# Side-chain swaps in a minibinder for SsgA

The target was the sporulation and cell division protein SsgA from Streptomyces.

Target sequence: MRDPVTSWNETRPARGDLCPRLTLTVLVLVDGEAVPFHTRFDYDRDDPLAVRMAFLDAPDPARPWVFSRDLLYAGLHAPAGDGAVRVRPPCRCHSPTMARILLHGGRSAAALYVPAAELHDWLEGTYAAVRAGEEASRLRVDDMLRRLVRGG

Starting binder sequence: MKVSEEMKEKIAEKVEELVKKYLEEKGYKDVKVEVFVDSQKYEEQEGDGISLLIEIFYYDKNGKPKPELMNVNVGPDFTLEEVEEKVLEELQ

Co-folded model of the target and the binder:
Amino acid sequence: MRDPVTSWNETRPARGDLCPRLTLTVLVLVDGEAVPFHTRFDYDRDDPLAVRMAFLDAPDPARPWVFSRDLLYAGLHAPAGDGAVRVRPPCRCHSPTMARILLHGGRSAAALYVPAAELHDWLEGTYAAVRAGEEASRLRVDDMLRRLVRGG
Amino acid sequence: MKVSEEMKEKIAEKVEELVKKYLEEKGYKDVKVEVFVDSQKYEEQEGDGISLLIEIFYYDKNGKPKPELMNVNVGPDFTLEEVEEKVLEELQ
């Protein structure tokens, strides 16, 4: 068996098939009204702890919201997070197919209702691209990313 | 200075009970309430206040599911009574 270190002149294949974008409709609840937004999730292997979500219908869709990948994934299985970002799995009694991302920014709050199965499958793809526990070899400043819970 | 985790748990439980009871007395069905309490800093003040995130699920009078979200803020030196009063005000 051979070490996978080297091949020809390039590294392993690096196509979009490693982690394609995910487009979903996300329901946003702020005050009294849930509004659907088309959203796009992106994962960059060079920023392996973060998941980026952009609202395509918003005035500035190029400014993504940044979430911890591990927080989102954990929250799809059991309540996860505290403070500014909490993630909750689907609940059979009132949100059986939607995960909830609860954002709590002092004087403001929002709930995002995200299709759980689609997000889960997509996150599995991100872990195939950069496995859990291997993020540290790519880590630069993960604390700064966790502070950007909302685009603000 | 800071609000203890034990105090946050007690506040969350009390507010959950308060909100659930209020809505059930109004006739709403299948009410579920989750309350999350965080410390909140105020400009150059000693000690922290709190901020409550209150997530509510219920069915309206027509049987349609209705999620609601409330954010309630209480300054430093708060009492449980003050918290409950502000939550009730927001519900009305």

Every complex described here was modeled, and every binding outcome is a prediction, not a measurement.

## 1. K32Q and L53H

In the starting binder, the first baseline, K32 on strand 1 lay against target C93 and H94, and L53 on strand 2 against target L102 and H104. The calculation strongly disfavored the mutant.

Q32 only grazed C93. H53 kept H104 but traded L102 for target S108 and A109, and binder S51 lost its hydrogen bonds to target H104 and G106. A polar ring may fit poorly in the leucine's place, though neither swap was tested alone.

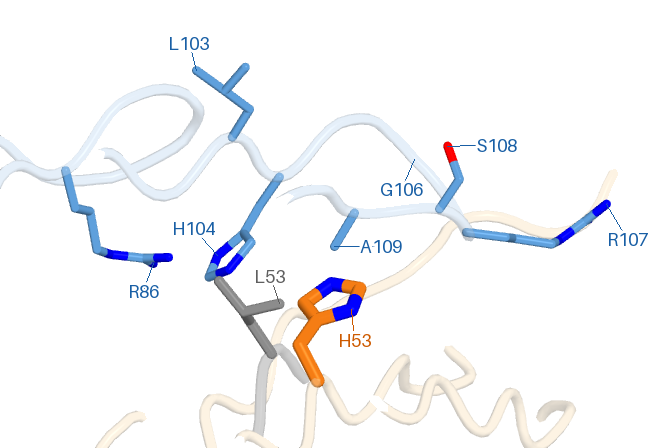
L53H near target H104, S108 and A109, with the old side chain gray, the new one orange and target residues blue. Each close-up shows one of several predicted models, with close polar atoms joined by dashes; the description keeps to bonds found in a majority of the models.

## 2. F36Q and N71E

Binder F36 on strand 1 rested on target R86, R88 and L102. N71 on strand 3 hydrogen-bonded to target H104 and touched A109. By the model, this mutant was far less likely to bind.

It could not be placed reliably, so its contacts were unknown. Losing a ring that covered the leucine and the arginine stems may have hurt, as may the new charge at 71.

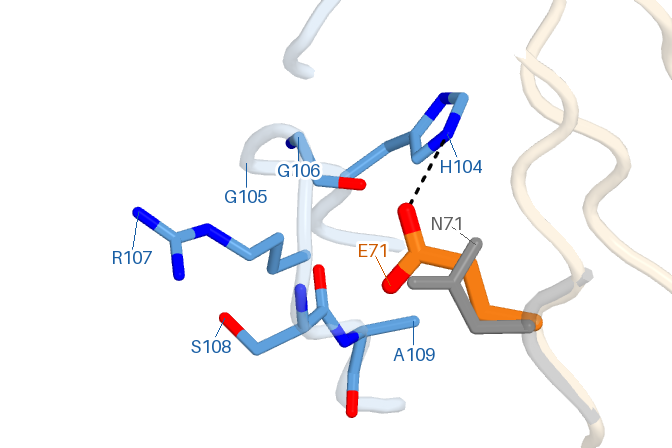
N71E beside the target stretch from H104 to A109.

## 3. F36K and P67A

Binder F36 was swapped again, along with P67, which met target L29 from strand 3. The pair was heavily disfavored by the calculation.

No dependable binding arrangement emerged. Lysine would bring positive charge toward target R86 and R88, a plausible penalty that could not be separated from the effect of alanine.

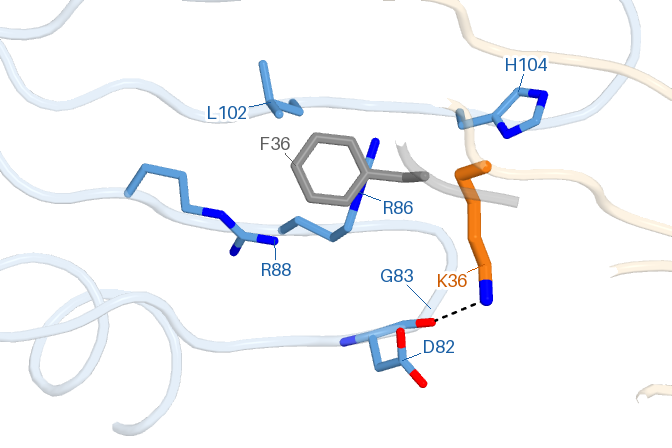
F36K with target R86, R88 and L102.

## 4. F36E, V37Q, D38Q and P67I

On binder strand 1, F36 covered target R86, R88 and L102, V37 had no lasting contact, and D38 formed a salt bridge with R86 and a hydrogen bond with H104. P67 touched target L29. The mutant was less likely to bind, by the model.

E36 paired with both arginines and still met L102. Q38 and the backbone of Q37 hydrogen-bonded to R86, and I67 added target Y113, but Q38 left H104. The exposed salt bridges may not have repaid the loss of the ring and the H104 bond.

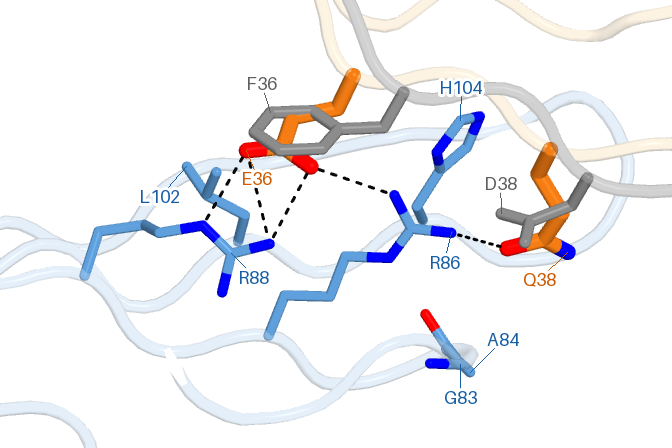
F36E and D38Q near target R86, R88, L102 and H104.

## 5. K32E and L69M

Binder K32 touched target C93 and H94, while L69 on strand 3 sat on target L29, A109 and A110. The calculation neither favored nor disfavored the mutant, and the baseline stayed.

E32 drew away from the target. M69 kept the leucine's partners, added target V30 and made a backbone hydrogen bond with target G32. This nonpolar patch seemed to accept another hydrophobic side chain, although a gain there could have masked a loss at 32.

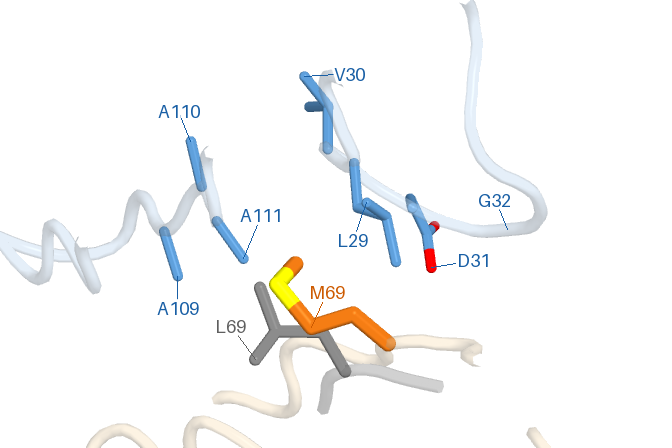
L69M among target L29, V30, G32, A109 and A110.

## 6. K32H and P67K

These swaps replaced the binder's lysine beside target C93 and H94 and its proline on target L29. The calculation favored the mutant, which became the baseline.

K67 hydrogen-bonded to target S95 and lay against Y113, while H32 only brushed target C91 and H94. Binder D30 and Y59 also picked up contacts with H94. Lysine's long stem and polar tip may suit the tyrosine and its surroundings, but the credit belonged to the pair.

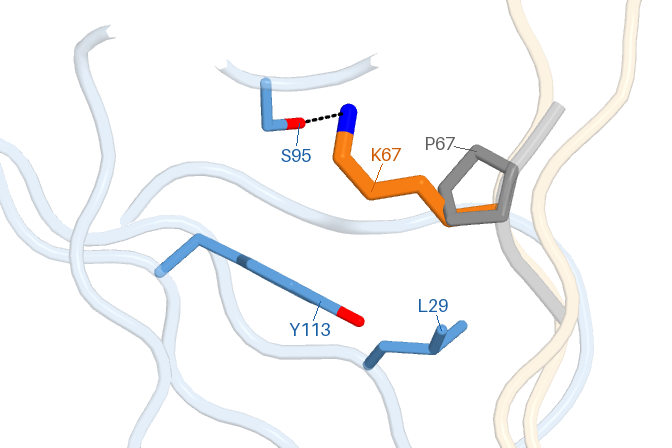
P67K with target L29, S95 and Y113.

## 7. E68K and E90A

Binder E68 on strand 3 skimmed target L29, and E90 on helix 2 had no regular partner on the target. By the model, the mutant was more likely to bind, and both swaps were carried forward.

K68 remained marginal, A90 stayed out of contact, and binder F36 lost target R88. The contacts did not explain the gain, which might have reflected the binder's reduced negative charge or its own folding.

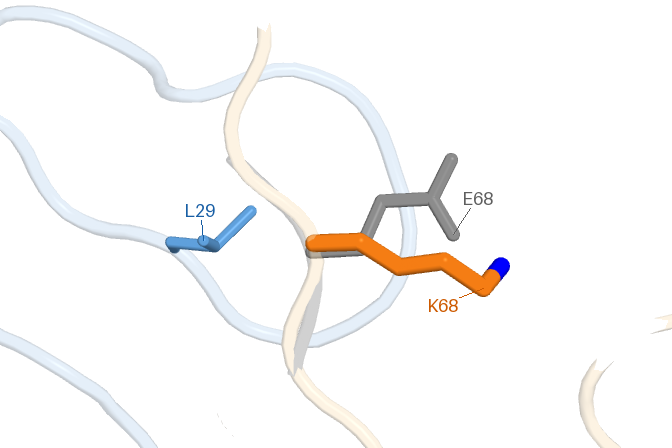
E68K beside target L29.

## 8. L53T, K67P, L69I and E85K

In the baseline, binder L53 leaned on target H104, K67 engaged S95 and Y113, and L69 covered L29 and A109 to A111. E85 on helix 2 lay outside the interface. This combination was much less likely to bind, by the model.

I69 kept the leucine's partners, but T53 scarcely reached H104, and P67, though touching L29 and Y113, could not bond to S95. Reduced cover at 53 and the return to proline were the likelier causes.

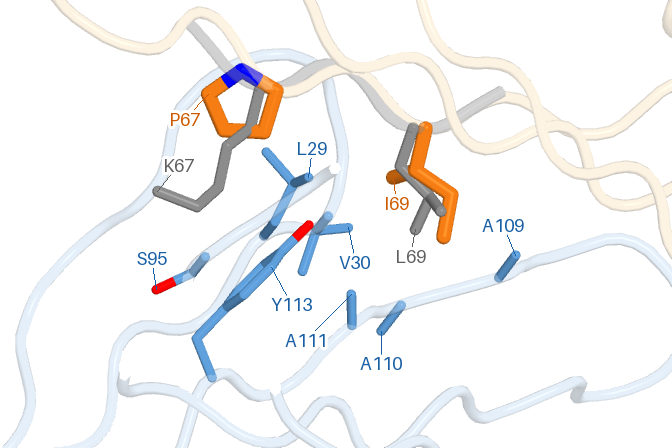
L69I and K67P near target L29, S95, A109 to A111 and Y113.

## 9. F36Y and N71D

Binder F36 lay on target R86 and L102. N71 touched target A109 and hydrogen-bonded to H104 and the R107 backbone. The calculation came out strongly against the mutant.

Y36 kept the ring's contacts and added target R88, whereas D71 only skirted the target from H104 to A109. Aspartate cannot donate hydrogen bonds as asparagine does, which made it the likelier problem, although tyrosine's hydroxyl could also have carried a cost.

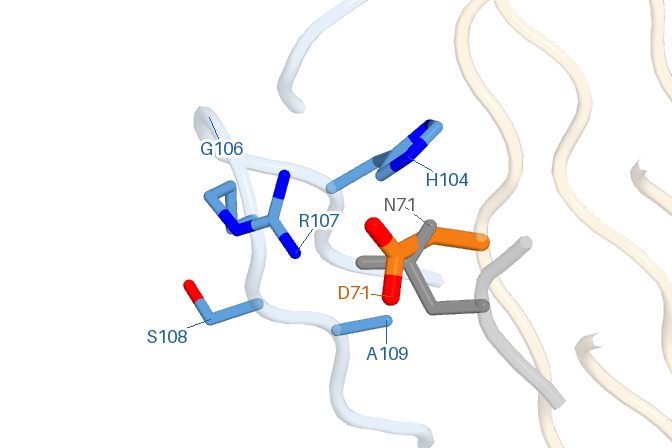
N71D with target H104 and G106 to A109.

## 10. D30P, D38E, Y42W and L69I

In the binder's loops, D30 made a backbone hydrogen bond to target H94, and Y42 grazed R107. D38 bonded to target R86 and H104, and L69 covered the patch around target L29. The mutant was about as likely to bind, by the model, and was not kept.

P30 and W42 had no persistent contacts. E38 preserved the R86 salt bridge, touched H104 and bonded to the target G83 backbone, while I69 added target V30. These conservative swaps may have been tolerated because they preserved charge and hydrophobic cover.

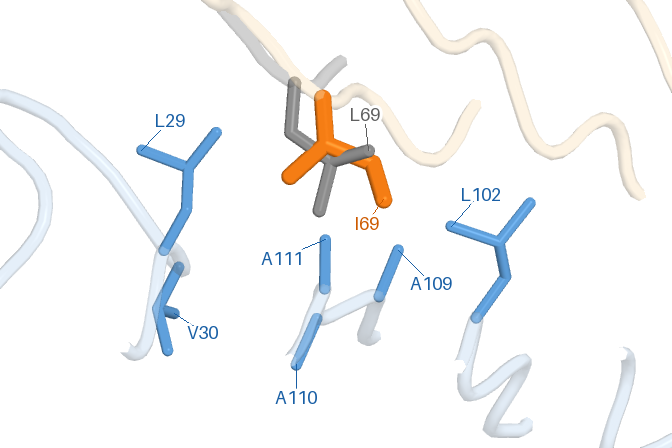
L69I among target L29, V30 and A109 to A111.

## 11. F36M and E55G

Binder F36 met target R86 and L102. E55 on strand 2 also touched L102, formed a salt bridge with target R100 and hydrogen-bonded to Y113. The mutant was sharply disfavored by the calculation.

Its position on the target was uncertain. Glycine removes the acidic side chain and tends to weaken a strand, while methionine lacks the ring's flat face, so either could have contributed.

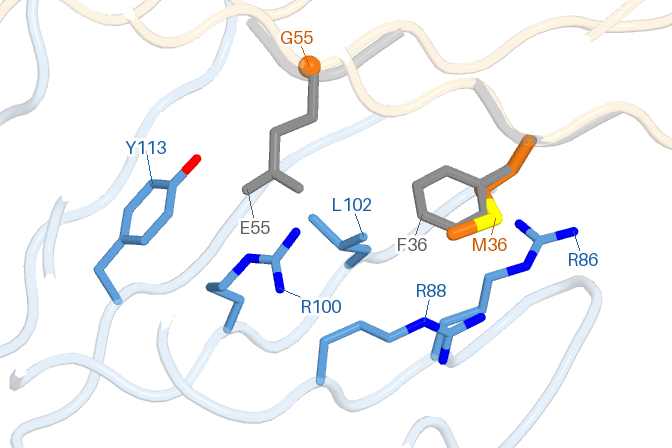
F36M and E55G laid onto the baseline pose, near target R86, R100, L102 and Y113.

## 12. F36N, L53V, E55N and N71F

These swaps spanned the binder's sheet: F36 at target R86 and L102, L53 at H104, E55 at R100, L102 and Y113, and N71 at H104, R107 and A109. By the model, binding became far less likely.

No trustworthy complex was obtained. The mutant shrank nonpolar side chains, removed the charge facing R100 and put a ring in a polar site, too much at once to single out a cause.

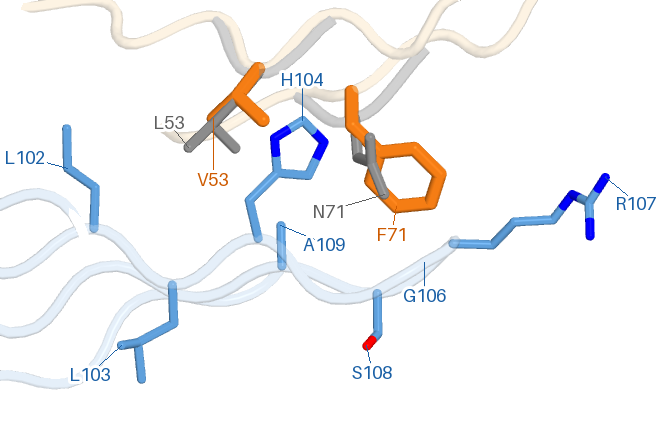
N71F and L53V laid onto the baseline pose, near target L102, H104, R107 and A109.

## 13. H32M and L53E

Binder H32 lightly touched target C91 and H94, and L53 rested against target H104. The calculation disfavored this mutant by a wide margin.

The model found no convincing placement. Burying a carboxylate in the leucine's place would probably be costly, in keeping with the earlier mutants at 53, though methionine's part was unknown.

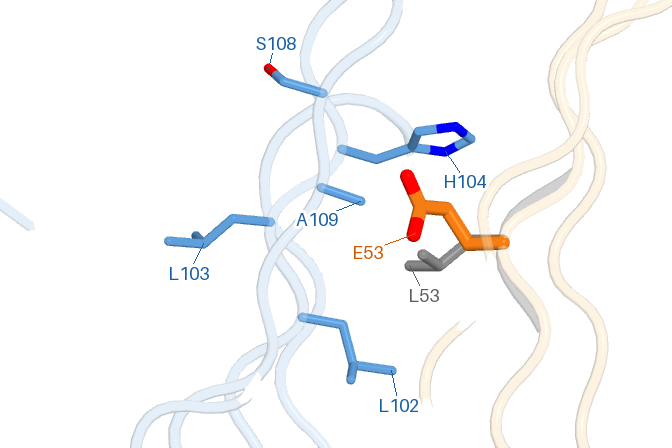
L53E laid onto the baseline pose, near target L102, H104 and A109.

## 14. F57S and Y59W

On binder strand 2, F57 nestled against target H94, R100 and Y113, and Y59 touched H94. The model made this mutant less likely to bind.

S57 only brushed target C93 and H94, and W59 found no stable partner. Serine was probably too small to replace the ring's packing, though the change at 59 may have added to the loss.

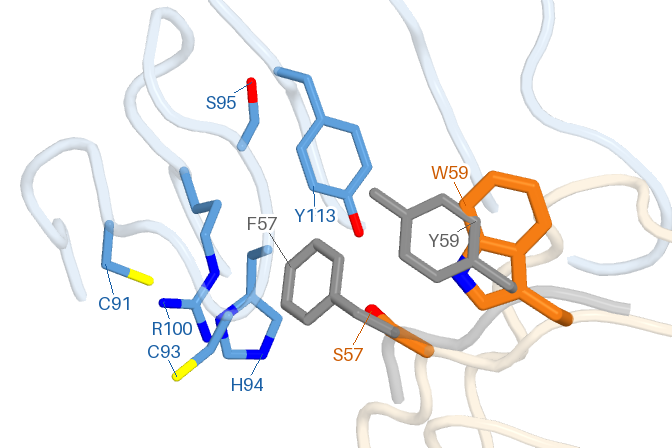
F57S and Y59W near target C93, H94, R100 and Y113.

## 15. D38N, Q45L, Y59Q and D77N

Binder D38 had a salt bridge to target R86 and a hydrogen bond to H104, and Y59 lay against H94. Loop residues Q45 and D77 had no sustained target contact. The mutant was favored by the calculation and became the baseline.

N38 hydrogen-bonded to R86, H104 and the target G83 backbone, and fitted against G83 and H104. L45, Q59 and N77 stayed clear of the target. A short amide that both donates and accepts hydrogen bonds may suit this site, but no mutant isolated it, and the binder also shed negative charge.

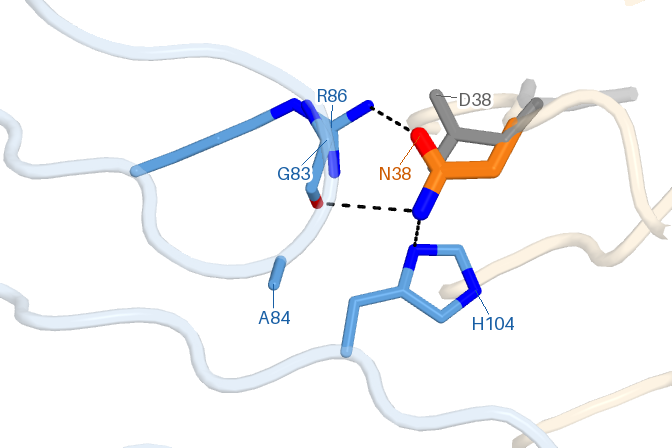
D38N with target G83, R86 and H104.

## 16. Q40R and F57Y

Binder Q40 on strand 1 hydrogen-bonded to the target G106 backbone, and F57 sat against target H94, R100 and Y113. The calculation disfavored the pair.

R40 kept the G106 bond but came close to the positive charge of target R107. Y57 retained H94 and hydrogen-bonded to Y113, yet no longer lay against R100 or Y113. Charge repulsion, poorer ring packing or both could have been responsible.

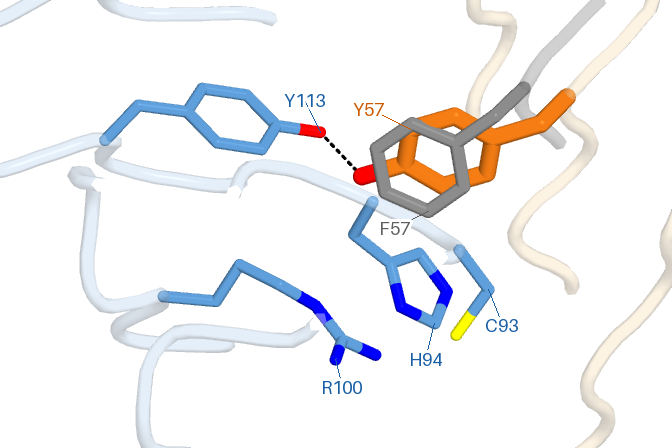
F57Y with target H94, R100 and Y113.

## 17. N38Y, S51Y, L53Y and K67I

Binder N38 and, on strand 2, S51 and L53 clustered around target H104, with N38 also bonding to G83 and R86. K67 lay along target Y113. The mutant was much less likely to bind, by the model.

Its docking was too uncertain to read. The bulky tyrosines probably crowded H104 and disrupted the hydrogen bonds around it, leaving the effect of I67 unclear.

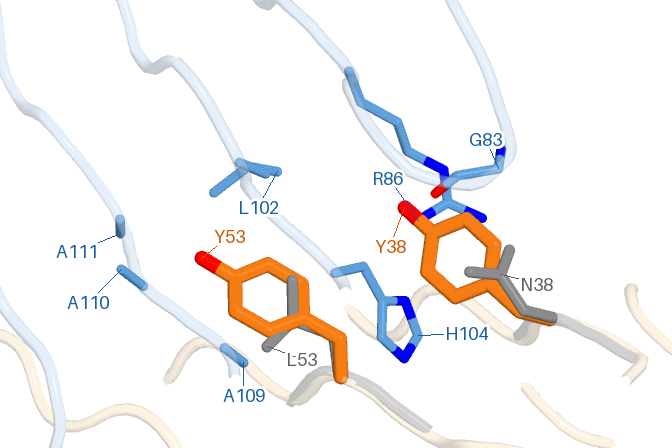
N38Y and L53Y laid onto the baseline pose, near target G83, R86, L102 and H104.

## 18. L52T and K67R

Binder L52 on strand 2 made only glancing contact with target H104, and K67 lay along target Y113. The calculation showed no real preference, so the baseline stood.

T52 was equally peripheral, and R67 kept the Y113 contact. Arginine seemed able to stand in for lysine, both being long and positively charged.

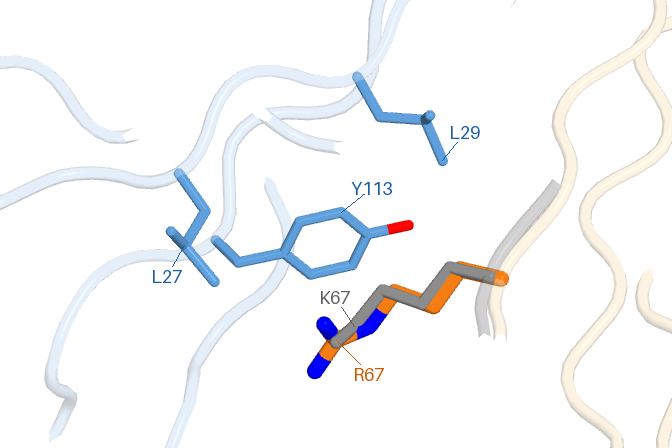
K67R with target L27, L29 and Y113.

## The final design

The best design was mutant 15, which carried K32H, D38N, Q45L, Y59Q, P67K, E68K, D77N and E90A. By the model, it was far more likely to bind than the starting design, and its interface was predicted with confidence.

Final binder sequence: MKVSEEMKEKIAEKVEELVKKYLEEKGYKDVHVEVFVNSQKYEELEGDGISLLIEIFYQDKNGKPKKKLMNVNVGPNFTLEEVEEKVLEALQ

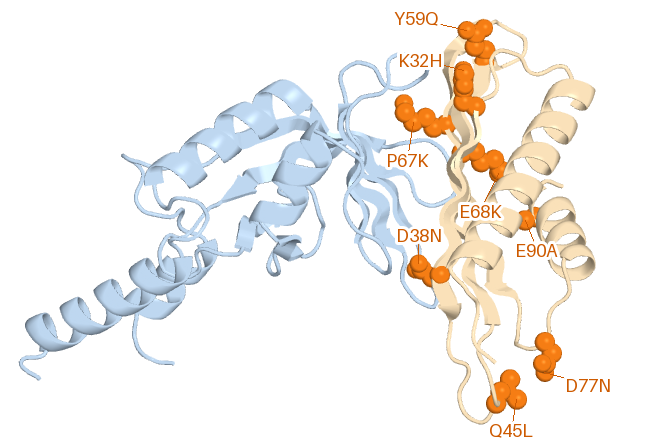
The final complex, with the target pale blue, the binder pale orange and side chains that differ from the start as orange spheres.

## What the predictions favor against SsgA

The predictions favored a binder sheet with nonpolar contacts flanked by well-placed polar groups. Binder F36 covered target R86 and L102, L53 met H104, and F57 sat against H94, R100 and Y113. Every mutant that replaced one of these was disfavored, though always with other swaps present. Binder position 69, over target L29 and A109 to A111, appeared to accept leucine, isoleucine or methionine.

Around target H104, the preference was for compact polar side chains at binder N38, S51 and N71, with Q40 bonding to the nearby G106 backbone. Binder E34 and E55 supplied acidic partners for target R100, and binder K66 paired with target E33. Lysine or arginine at 67 suited target Y113, while H32 lay beside target C93 and H94.

The predictions argued against bulky rings crowding H104, small or polar replacements for L53, acids at 71 and loss of the acid at 55. Positive side chains facing target R86, R88 or R107 also appeared only in disfavored mutants. New salt bridges or hydrogen bonds did not rescue mutants that gave up the central nonpolar packing.